Mutating a minibinder against a Pedobacter sigma factor

The binder covers a mostly helical surface of a sigma-70 family RNA polymerase sigma factor from Pedobacter, where aliphatic and aromatic side chains lie among lysines and arginines. All structures and binding outcomes here are computed, and none is measured.

The target sequence, which may be a single domain of the protein: MQENIWKDIQNGDATAMKTLYRECYQNLYVHAYRMLPDKEKIKDCLHEIFCELWEKRNHIGDIAYIEAYLKTCVRNRILKEIKQNSHTENLDNIGESSEMSVYSYEQLLIESQYLEERKLKIWDAVNKLTPMQRQIISLKFYESLSYQAIAVQLQLKPRTVYNHVYAAIYTLKTALKV

The 75-residue starting binder: MSLEEALEELKKNSKNPEIRPILQKALNIAREFKEEGGMDETDVIIILIVAVQMFIGNNGFGEEIFEFLLDYLFE

A model of the two together, with the target as the first chain:
């Protein structure tokens, strides 16, 4: 995705909008389909989101992660669509449900930035794992080896393999604030 | 909803057949660690996030699982 494409869109560059649409459409579609497997409703949802983005381009501030923002918009609209299609006997939850499902574009922007920044922190933390930690986790997950088999293969004691895994967990828990 | 139940739901609803073997591996790992009793669910989720993130570098399909695990962790 080109840097500053949002600035070009804000300046009225319809070609930049068309480029954004083409580059993001498939990823947004897959994101929406996971939540609601209804092709026609997803197409309508995506069309509306891009039309609104164009119309509001001068009212929305700086967008650091435009695709993350669009994913957040998709999620919000799909959740609203799902709730409208639900048939429930109890309407006593009207107040709470209405408040939880309504976000302003400012709130969507803040949420998308927070989520994207958290994702980048996790990727940075994973990149800081030692080569040994990465190798052990890869063997465990992709080769389906037991810790004892990993220990034999890497010529380590089983306790040492276990300690590497827990060190990796600790690193990421610290990065995630959990 | 438990992590195991959430992963089963993701596998059921995914239309990408390449994701299913990855989700089956994640389910197996979640069950193994749950039975050990020495790791909590958060620890298991973190192991899965690391494993899937490493897979994303070789295959884009892991991003869907990665975002699912993050959403589950922070719900």
């Amino acid at each position: 995705m080109q840097e500053n494409i949002w600035k070009d869109i804000q300046n009225g560059d319809a070609t930049a909008m068309k480029t954004l649409y083409r580059e993001c459409y498939q990823n947004l579609y897959v994101h929406a389909y996971r939540m609601l497997p209804d092709k026609e409703k997803i197409k309508d949802c995506l069309h509306e989101i891009f039309c609104e983005l164009w119309e509001k381009r001068n009212h929305i501030g700086d967008i650091a992660y435009i695709e993350a923002y669009l994913k957040t918009c998709v999620r919000n609209r799909i959740l609203k669509e799902i709730k409208q299609n639900s048939h429930t006997e109890n309407l006593d939850n009207i107040g709470e449900s209405s408040e939880m499902s309504v976000y302003s574009y400012e709130q969507l922007l803040i949420e998308s930035q927070y989520l994207e920044e958290r994702k980048l922190k996790i990727w940075d933390a994973v990149n800081k794992l030692t080569p040994m930690q990465r190798q052990i986790i890869s063997l465990k997950f992709y080769e389906s080896l037991s810790y004892q088999a990993i220990a034999v293969q890497l010529q380590l004691k089983p306790r040492t393999v276990y300690n590497h895994v827990y060190a990796a967990i600790y690193t990421l828990k610290t990065a995630l604030k959990v | 909803m438990s992590l195991e139940e959430a992963l089963e739901e993701l596998k059921k609803n995914s239309k990408n057949p390449e994701i299913r073997p990855i989700l089956q591996k994640a389910l197996n790992i979640a069950r193994e660690f749950k039975e050990e009793g020495g790791m909590d669910e958060t620890d298991v989720i973190i192991i899965l996030i690391v494993a899937v993130q490493m897979f994303i570098g070789n295959n884009g399909f892991g991003e869907e699982i990665f975002e699912f695990l993050l959403d589950y962790l922070f719900e």

Each design mutates the incumbent, the best binder so far, and is compared with it. Mutated residues always belong to the binder, and the partners they contact belong to the target.

What does Val50→Met/Phe55→Ser do in helix 3?

Prediction: The design scores level with the incumbent, which stays. Methionine gives up the target's Val126, keeps Leu129 and Ile137, and reaches Ala168, Ile169 and Leu172. Serine still lies against Tyr142 and adds a hydrogen bond to it. The new contacts may offset the loss of a ring, but the two effects cannot be separated.

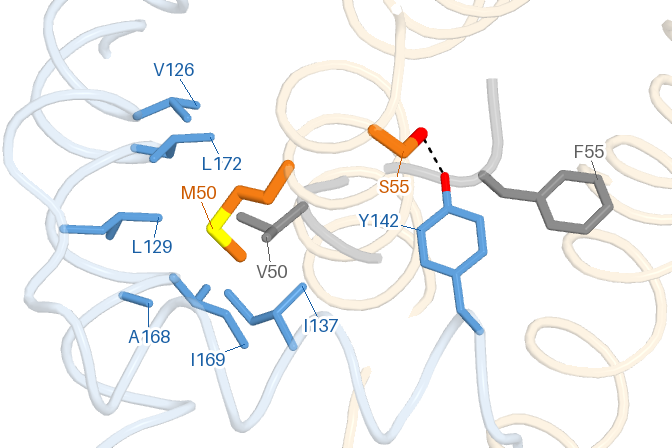
Val50→Met/Phe55→Ser with target Leu129, Ile137, Tyr142 and Leu172; in the close-ups, old side chains are gray, new ones orange and target residues blue. Dashes in these pictures mark polar contacts in a single prediction; the text follows the consensus of the predictions, so the two can differ.

How does Glu63→Tyr fare in helix 4?

Prediction: It is less likely to bind, by the model. The glutamate has no stable partner, whereas tyrosine rests against the target's Trp123. That gain does not explain the decline; removing an acid near the target's Lys119 may cost more than the ring returns.

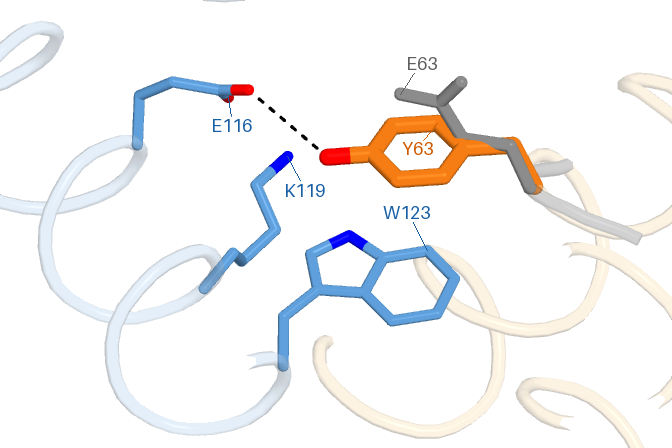
Glu63→Tyr with target Glu116, Lys119 and Trp123.

What follows from Ile46→Val/Glu67→Ala, in helices 3 and 4?

Prediction: The pair scores below the incumbent. Ile46 spans the target's Ile169, Leu172 and Lys173, but the shorter valine reaches only Leu172. Alanine forfeits salt bridges to Lys71 and Lys119. The binder also shifts, losing a backbone hydrogen bond to Tyr142. Either truncation could be responsible.

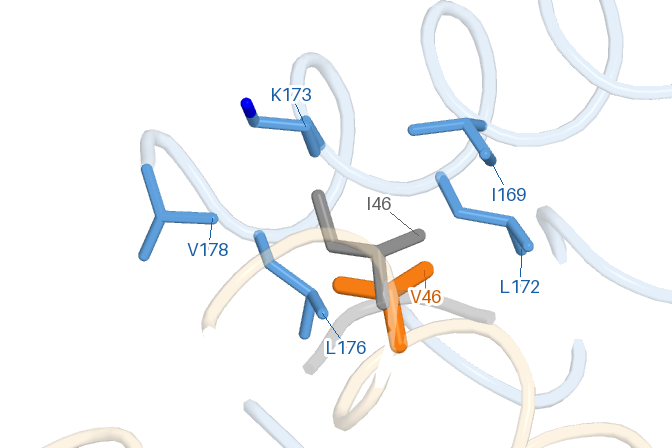
Ile46→Val with target Ile169, Leu172 and Lys173.

What about Phe33→Tyr/Phe61→Lys, in helix 2 and a loop?

Prediction: By the model, this design is more likely to bind, and it becomes the incumbent. Phe33 only grazes the target's Tyr147, and Tyr33 has no lasting contact; neither does position 61, before or after. The binder's Met39 gains Tyr147. Direct contacts explain little, though more polar side chains may suit these positions outside the interface.

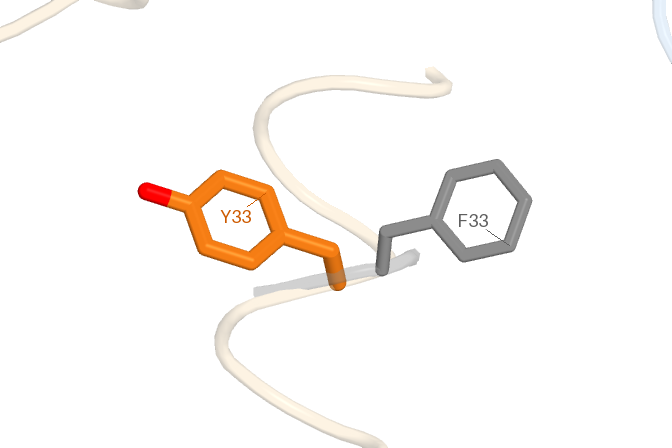
Phe33→Tyr, with no target residue near enough to draw.

Where does Phe68→Met, in helix 4, leave the design?

Prediction: Below the incumbent. Phenylalanine lies against the target's Val30, while methionine meets Arg34 instead. The binder's Asp71 gains a salt bridge to Arg34, but its Phe55 loses a backbone hydrogen bond to Tyr142. The rigid ring may seat this helix better than a flexible chain does.

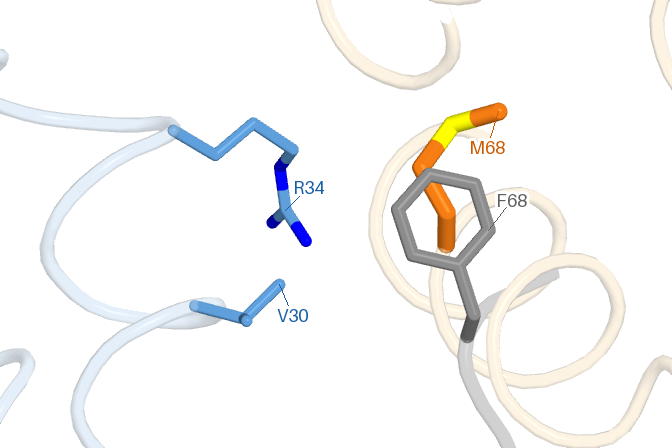
Phe68→Met with target Val30 and Arg34.

How does helix 4 respond to Glu67→Arg/Tyr72→Leu?

Prediction: Binding becomes less likely, by the model. Glu67 pairs with the target's Lys119, despite nearby Glu116. Arginine touches Leu115 but loses the salt bridge and approaches Arg75, a like charge. Leu72 gives up the tyrosine's contact with Arg34. Both designs that replace Glu67 decline, suggesting a preference for an acid, although each has a second mutation.

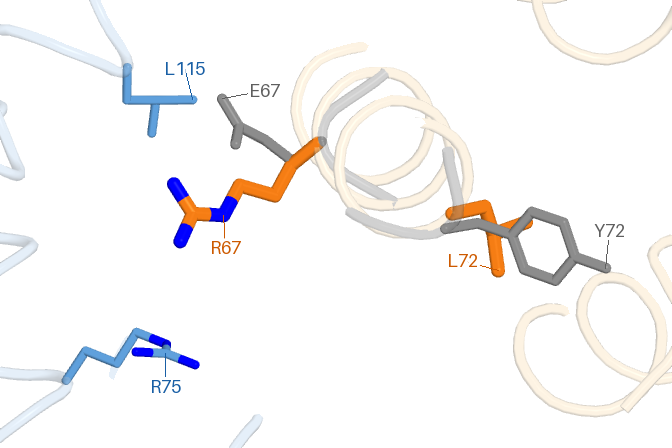
Glu67→Arg/Tyr72→Leu with target Arg75 and Leu115.

What is the effect of Gln53→Asn in helix 3?

Prediction: It scores below the incumbent. Glutamine lies across the target's Trp123 and Val126 and hydrogen bonds to Asn127. Asparagine offers the same amide on a chain one carbon shorter and keeps only Val126, so reach appears to matter.

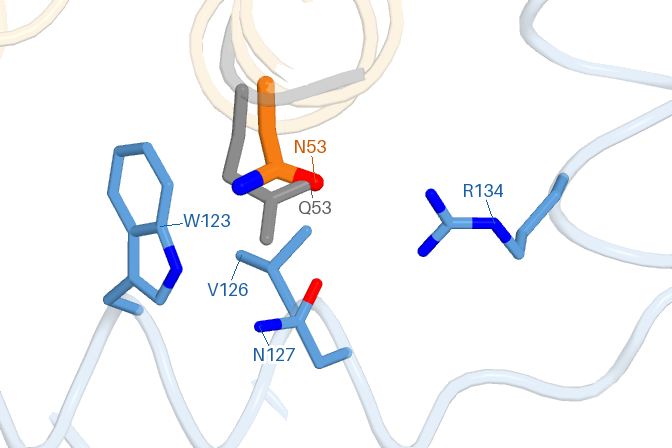
Gln53→Asn with target Trp123, Val126 and Asn127.

How does Glu9→Gln, in helix 1, compare?

Prediction: It is about as likely to bind, by the model, and the incumbent stays. Glutamate touches the target's Tyr33, and glutamine has no regular partner. Neither that contact nor the charge seems to contribute much.

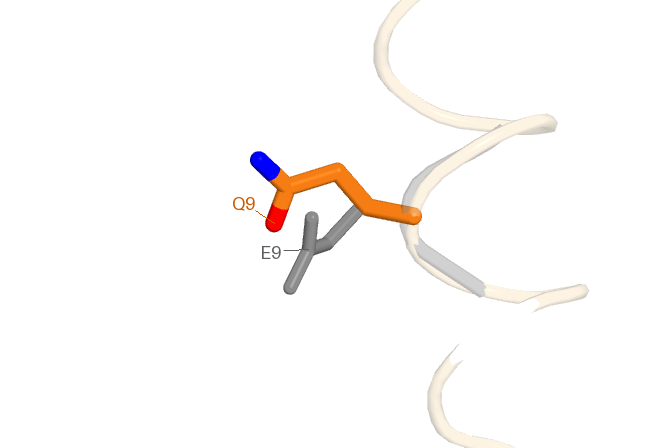
Glu9→Gln, with no target residue within drawing range.

What happens with Phe66→Met in helix 4?

Prediction: The design scores above the incumbent and replaces it. Phenylalanine rests on the target's Trp123, whereas methionine settles on Ile122. The binder's Ile49 and Gln53 also reach Ile122, and its Ile29 gains Lys140, although contacts with Tyr142 and Leu176 are lost. A flexible chain plausibly lets helices 3 and 4 close around Ile122.

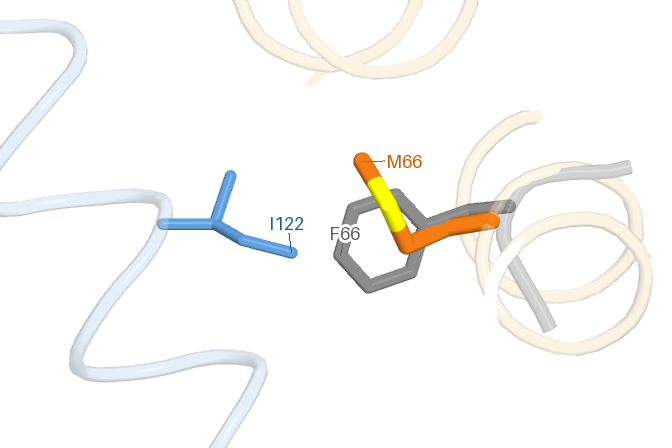
Phe66→Met with target Ile122.

What comes of Ile47→Ala/Phe74→Tyr, in helices 3 and 4?

Prediction: The model makes this pair less likely to bind. Alanine keeps the target's Ile169 but loses Val165. Tyrosine retains Arg118 and Val178 and adds a hydrogen bond to the Leu176 backbone. The binder shifts, and its Leu48 leaves Phe141. Lost nonpolar bulk at position 47 is a plausible cause, though it is not tested alone.

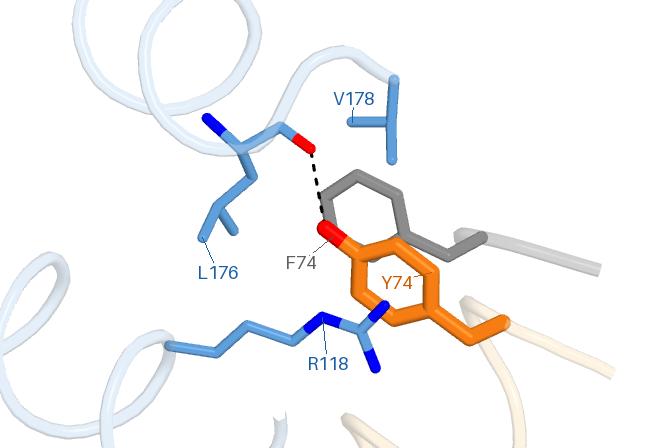
Phe74→Tyr with target Arg118, Leu176 and Val178.

How does Lys15→Thr/Glu36→Gln, in a loop and helix 2, turn out?

Prediction: It scores below the incumbent. Lys15 has no consistent partner, and threonine merely brushes the target's Arg34. Glu36 forms a salt bridge with Lys140 and lies against Ser146 and Tyr147, all of which neutral glutamine loses. That is the more visible cost, but position 15 may contribute.

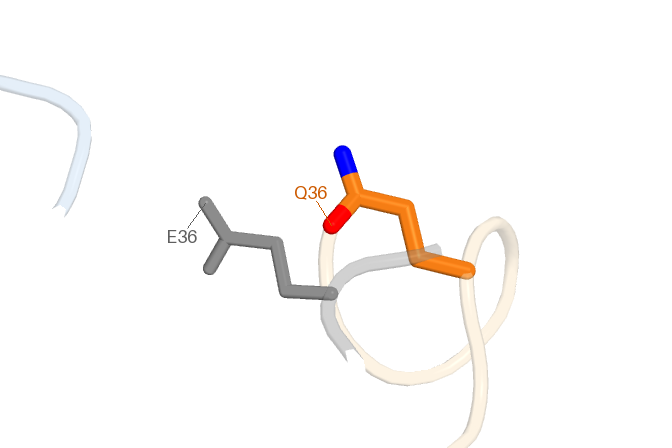
Glu36→Gln, with no target residue close enough to appear.

What does Tyr33→Phe, restoring the starting residue, do?

Prediction: The reversion is less likely to bind, by the model. Phenylalanine contacts the target's Lys140 and Tyr147, where tyrosine has no settled partner. However, the binder's Ile29 loses Lys140, Leu48 loses Phe141 and Val50 loses Leu129. This single mutation shows that tyrosine is preferred in the present background, perhaps because it leaves its neighbors better placed.

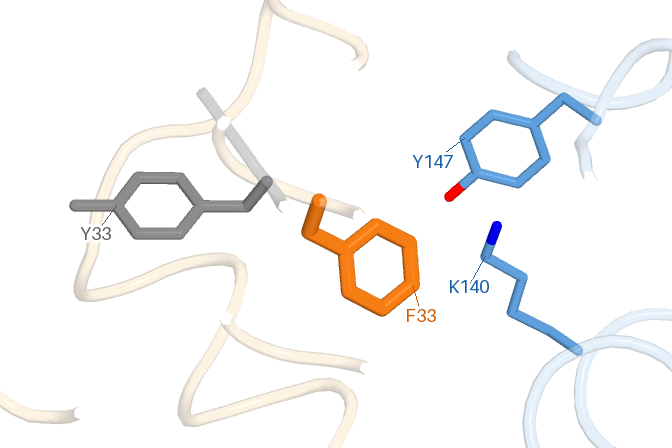
Tyr33→Phe with target Lys140 and Tyr147.

What is the result of Lys15→Glu/Leu70→Ile, in a loop and helix 4?

Prediction: The design scores far below the incumbent. Glu15 skims the target's Tyr33, where lysine has no firm contact. Ile70 keeps Ile122 and adds Lys119, while the binder's Gln53 loses Ile122 and its Ile29 loses Lys140. These modest changes do not account for so large a fall.

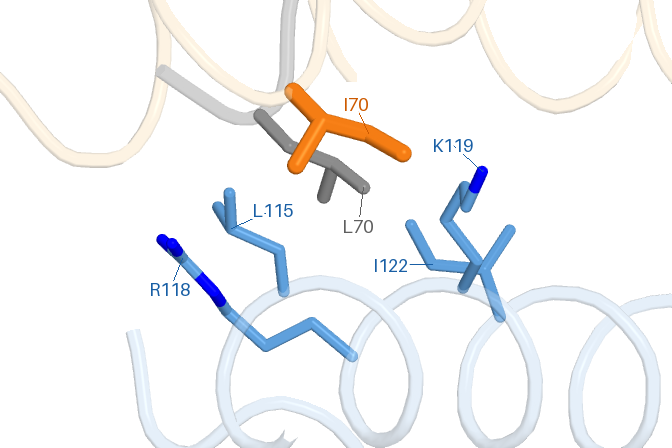
Leu70→Ile with target Leu115, Arg118, Lys119 and Ile122.

How does Asp43→Glu/Leu73→Lys, in helices 3 and 4, perform?

Prediction: By the model, it is far less likely to bind. Glutamate preserves the aspartate's contact with the target's Ile169 and its salt bridge to Lys173. Lysine loses the leucine's contact with Val178, and the binder's Glu36 loses its bridge to Lys140. Putting a charge at a nonpolar contact is the likelier culprit, but the longer acid is not cleared.

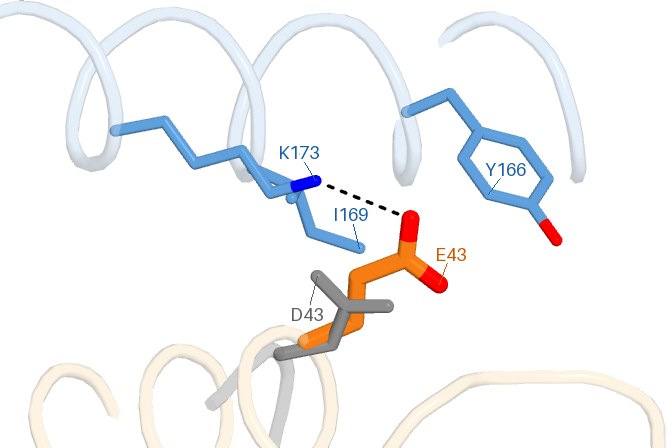
Asp43→Glu with target Tyr166, Ile169 and Lys173.

What does Met39→Phe do in the loop between helices 2 and 3?

Prediction: It is more likely to bind, by the model, and takes over as incumbent. Methionine touches the target's Tyr147, Val165 and Tyr166. Phenylalanine keeps these and adds Tyr162 and Ile169, while the binder's Met54 gains Ile137. A broad ring probably fills this tyrosine-lined patch more completely.

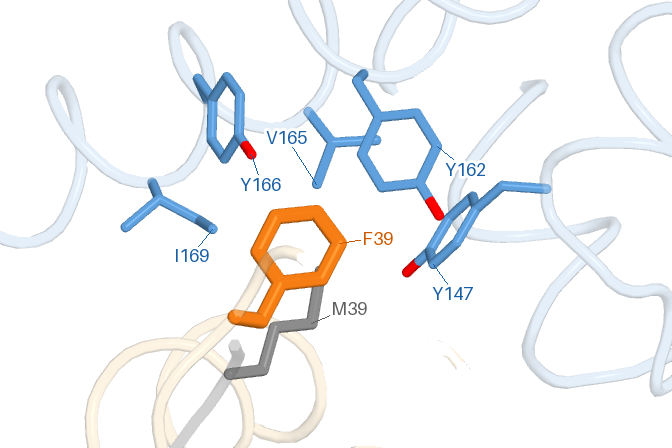
Met39→Phe with target Tyr147, Tyr162, Val165, Tyr166 and Ile169.

And Asp43→Asn, in helix 3?

Prediction: This scores below the incumbent. Asparagine still touches the target's Ile169, but the salt bridge to Lys173 becomes a neutral hydrogen bond. The binder's Glu36 also loses Lys140 and Tyr147. Since the side chain's shape hardly changes, charge seems to be the important difference.

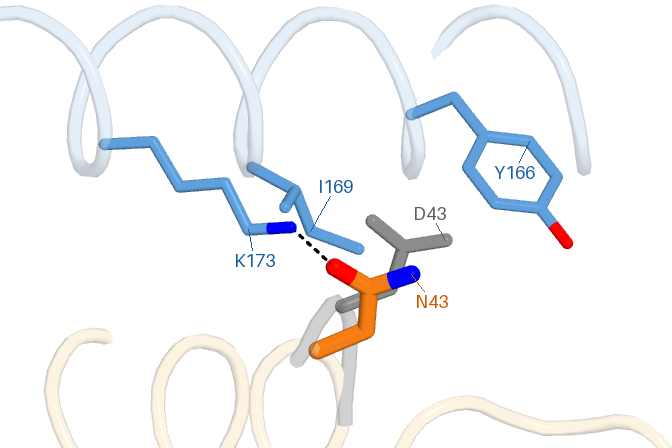
Asp43→Asn with target Tyr166, Ile169 and Lys173.

What follows from Ile29→Thr in helix 2?

Prediction: The design falls far below the incumbent. Isoleucine lies against the target's Lys140 and Phe141, while the smaller, polar threonine retains only Phe141. New polar contacts elsewhere, with Tyr142 and Arg34, do not compensate. Nonpolar cover here appears important, and threonine may also destabilize the helix.

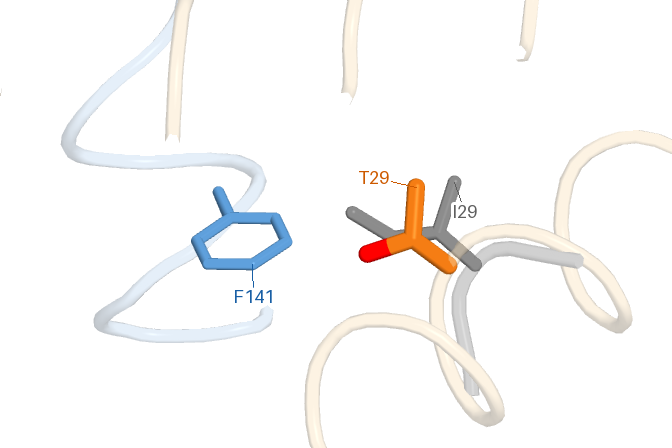
Ile29→Thr with target Phe141.

How does Thr42→Gln/Leu70→Ile, in helices 3 and 4, compare?

Prediction: It scores about the same, so the incumbent stays. Threonine scarcely reaches the target's Lys173, while glutamine lies against it and forms a hydrogen bond. Ile70 adds Leu115 and Arg118 to Ile122, yet the extra contacts bring no clear gain. Isoleucine's tolerance here casts suspicion on Lys15→Glu in the earlier pair, although the background has changed.

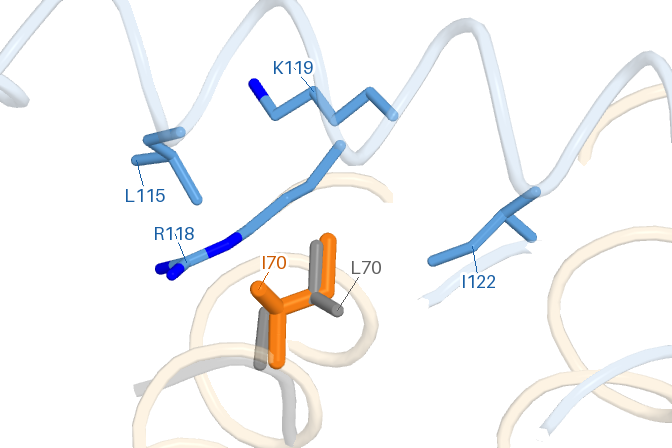
Leu70→Ile with target Leu115, Arg118, Lys119 and Ile122.

The best design overall carries Phe33→Tyr/Met39→Phe/Phe61→Lys/Phe66→Met. It is far more likely to bind than the starting binder, by the model, and its interface is predicted with confidence.

Its sequence: MSLEEALEELKKNSKNPEIRPILQKALNIAREYKEEGGFDETDVIIILIVAVQMFIGNNGKGEEIMEFLLDYLFE

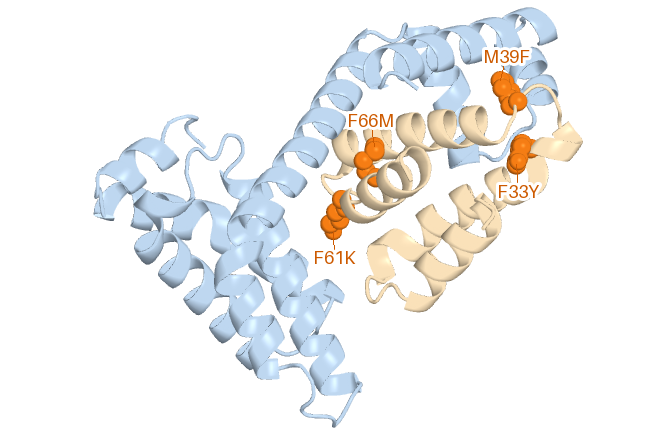
The final complex, with the target pale blue, the binder pale orange and side chains that differ from the start as orange spheres.

The predictions favor a nonpolar core built on the binder's helix 3, with Ile46, Ile47, Val50 and Met54 covering a target surface that includes Val126, Ile137, Val165, Ile169 and Leu172. Around it, they favor an aromatic ring at binder position 39 among the target's tyrosines, isoleucine at 29 against Lys140 and Phe141, flexible methionine at 66 on Ile122, and the reach of glutamine at 53. Tyrosine at 33 and phenylalanine at 68 are preferred for less evident reasons.

At the edges, the predictions favor acids facing the target's lysines, most clearly binder Asp43 opposite Lys173. Paired mutations suggest the same for Glu36 opposite Lys140 and Glu67 opposite Lys119, and support a nonpolar residue at 73 against Val178. They argue against neutralizing these acids, shortening side chains in the core or making nonpolar contacts polar. An added contact alone is not enough to make predicted binding more likely.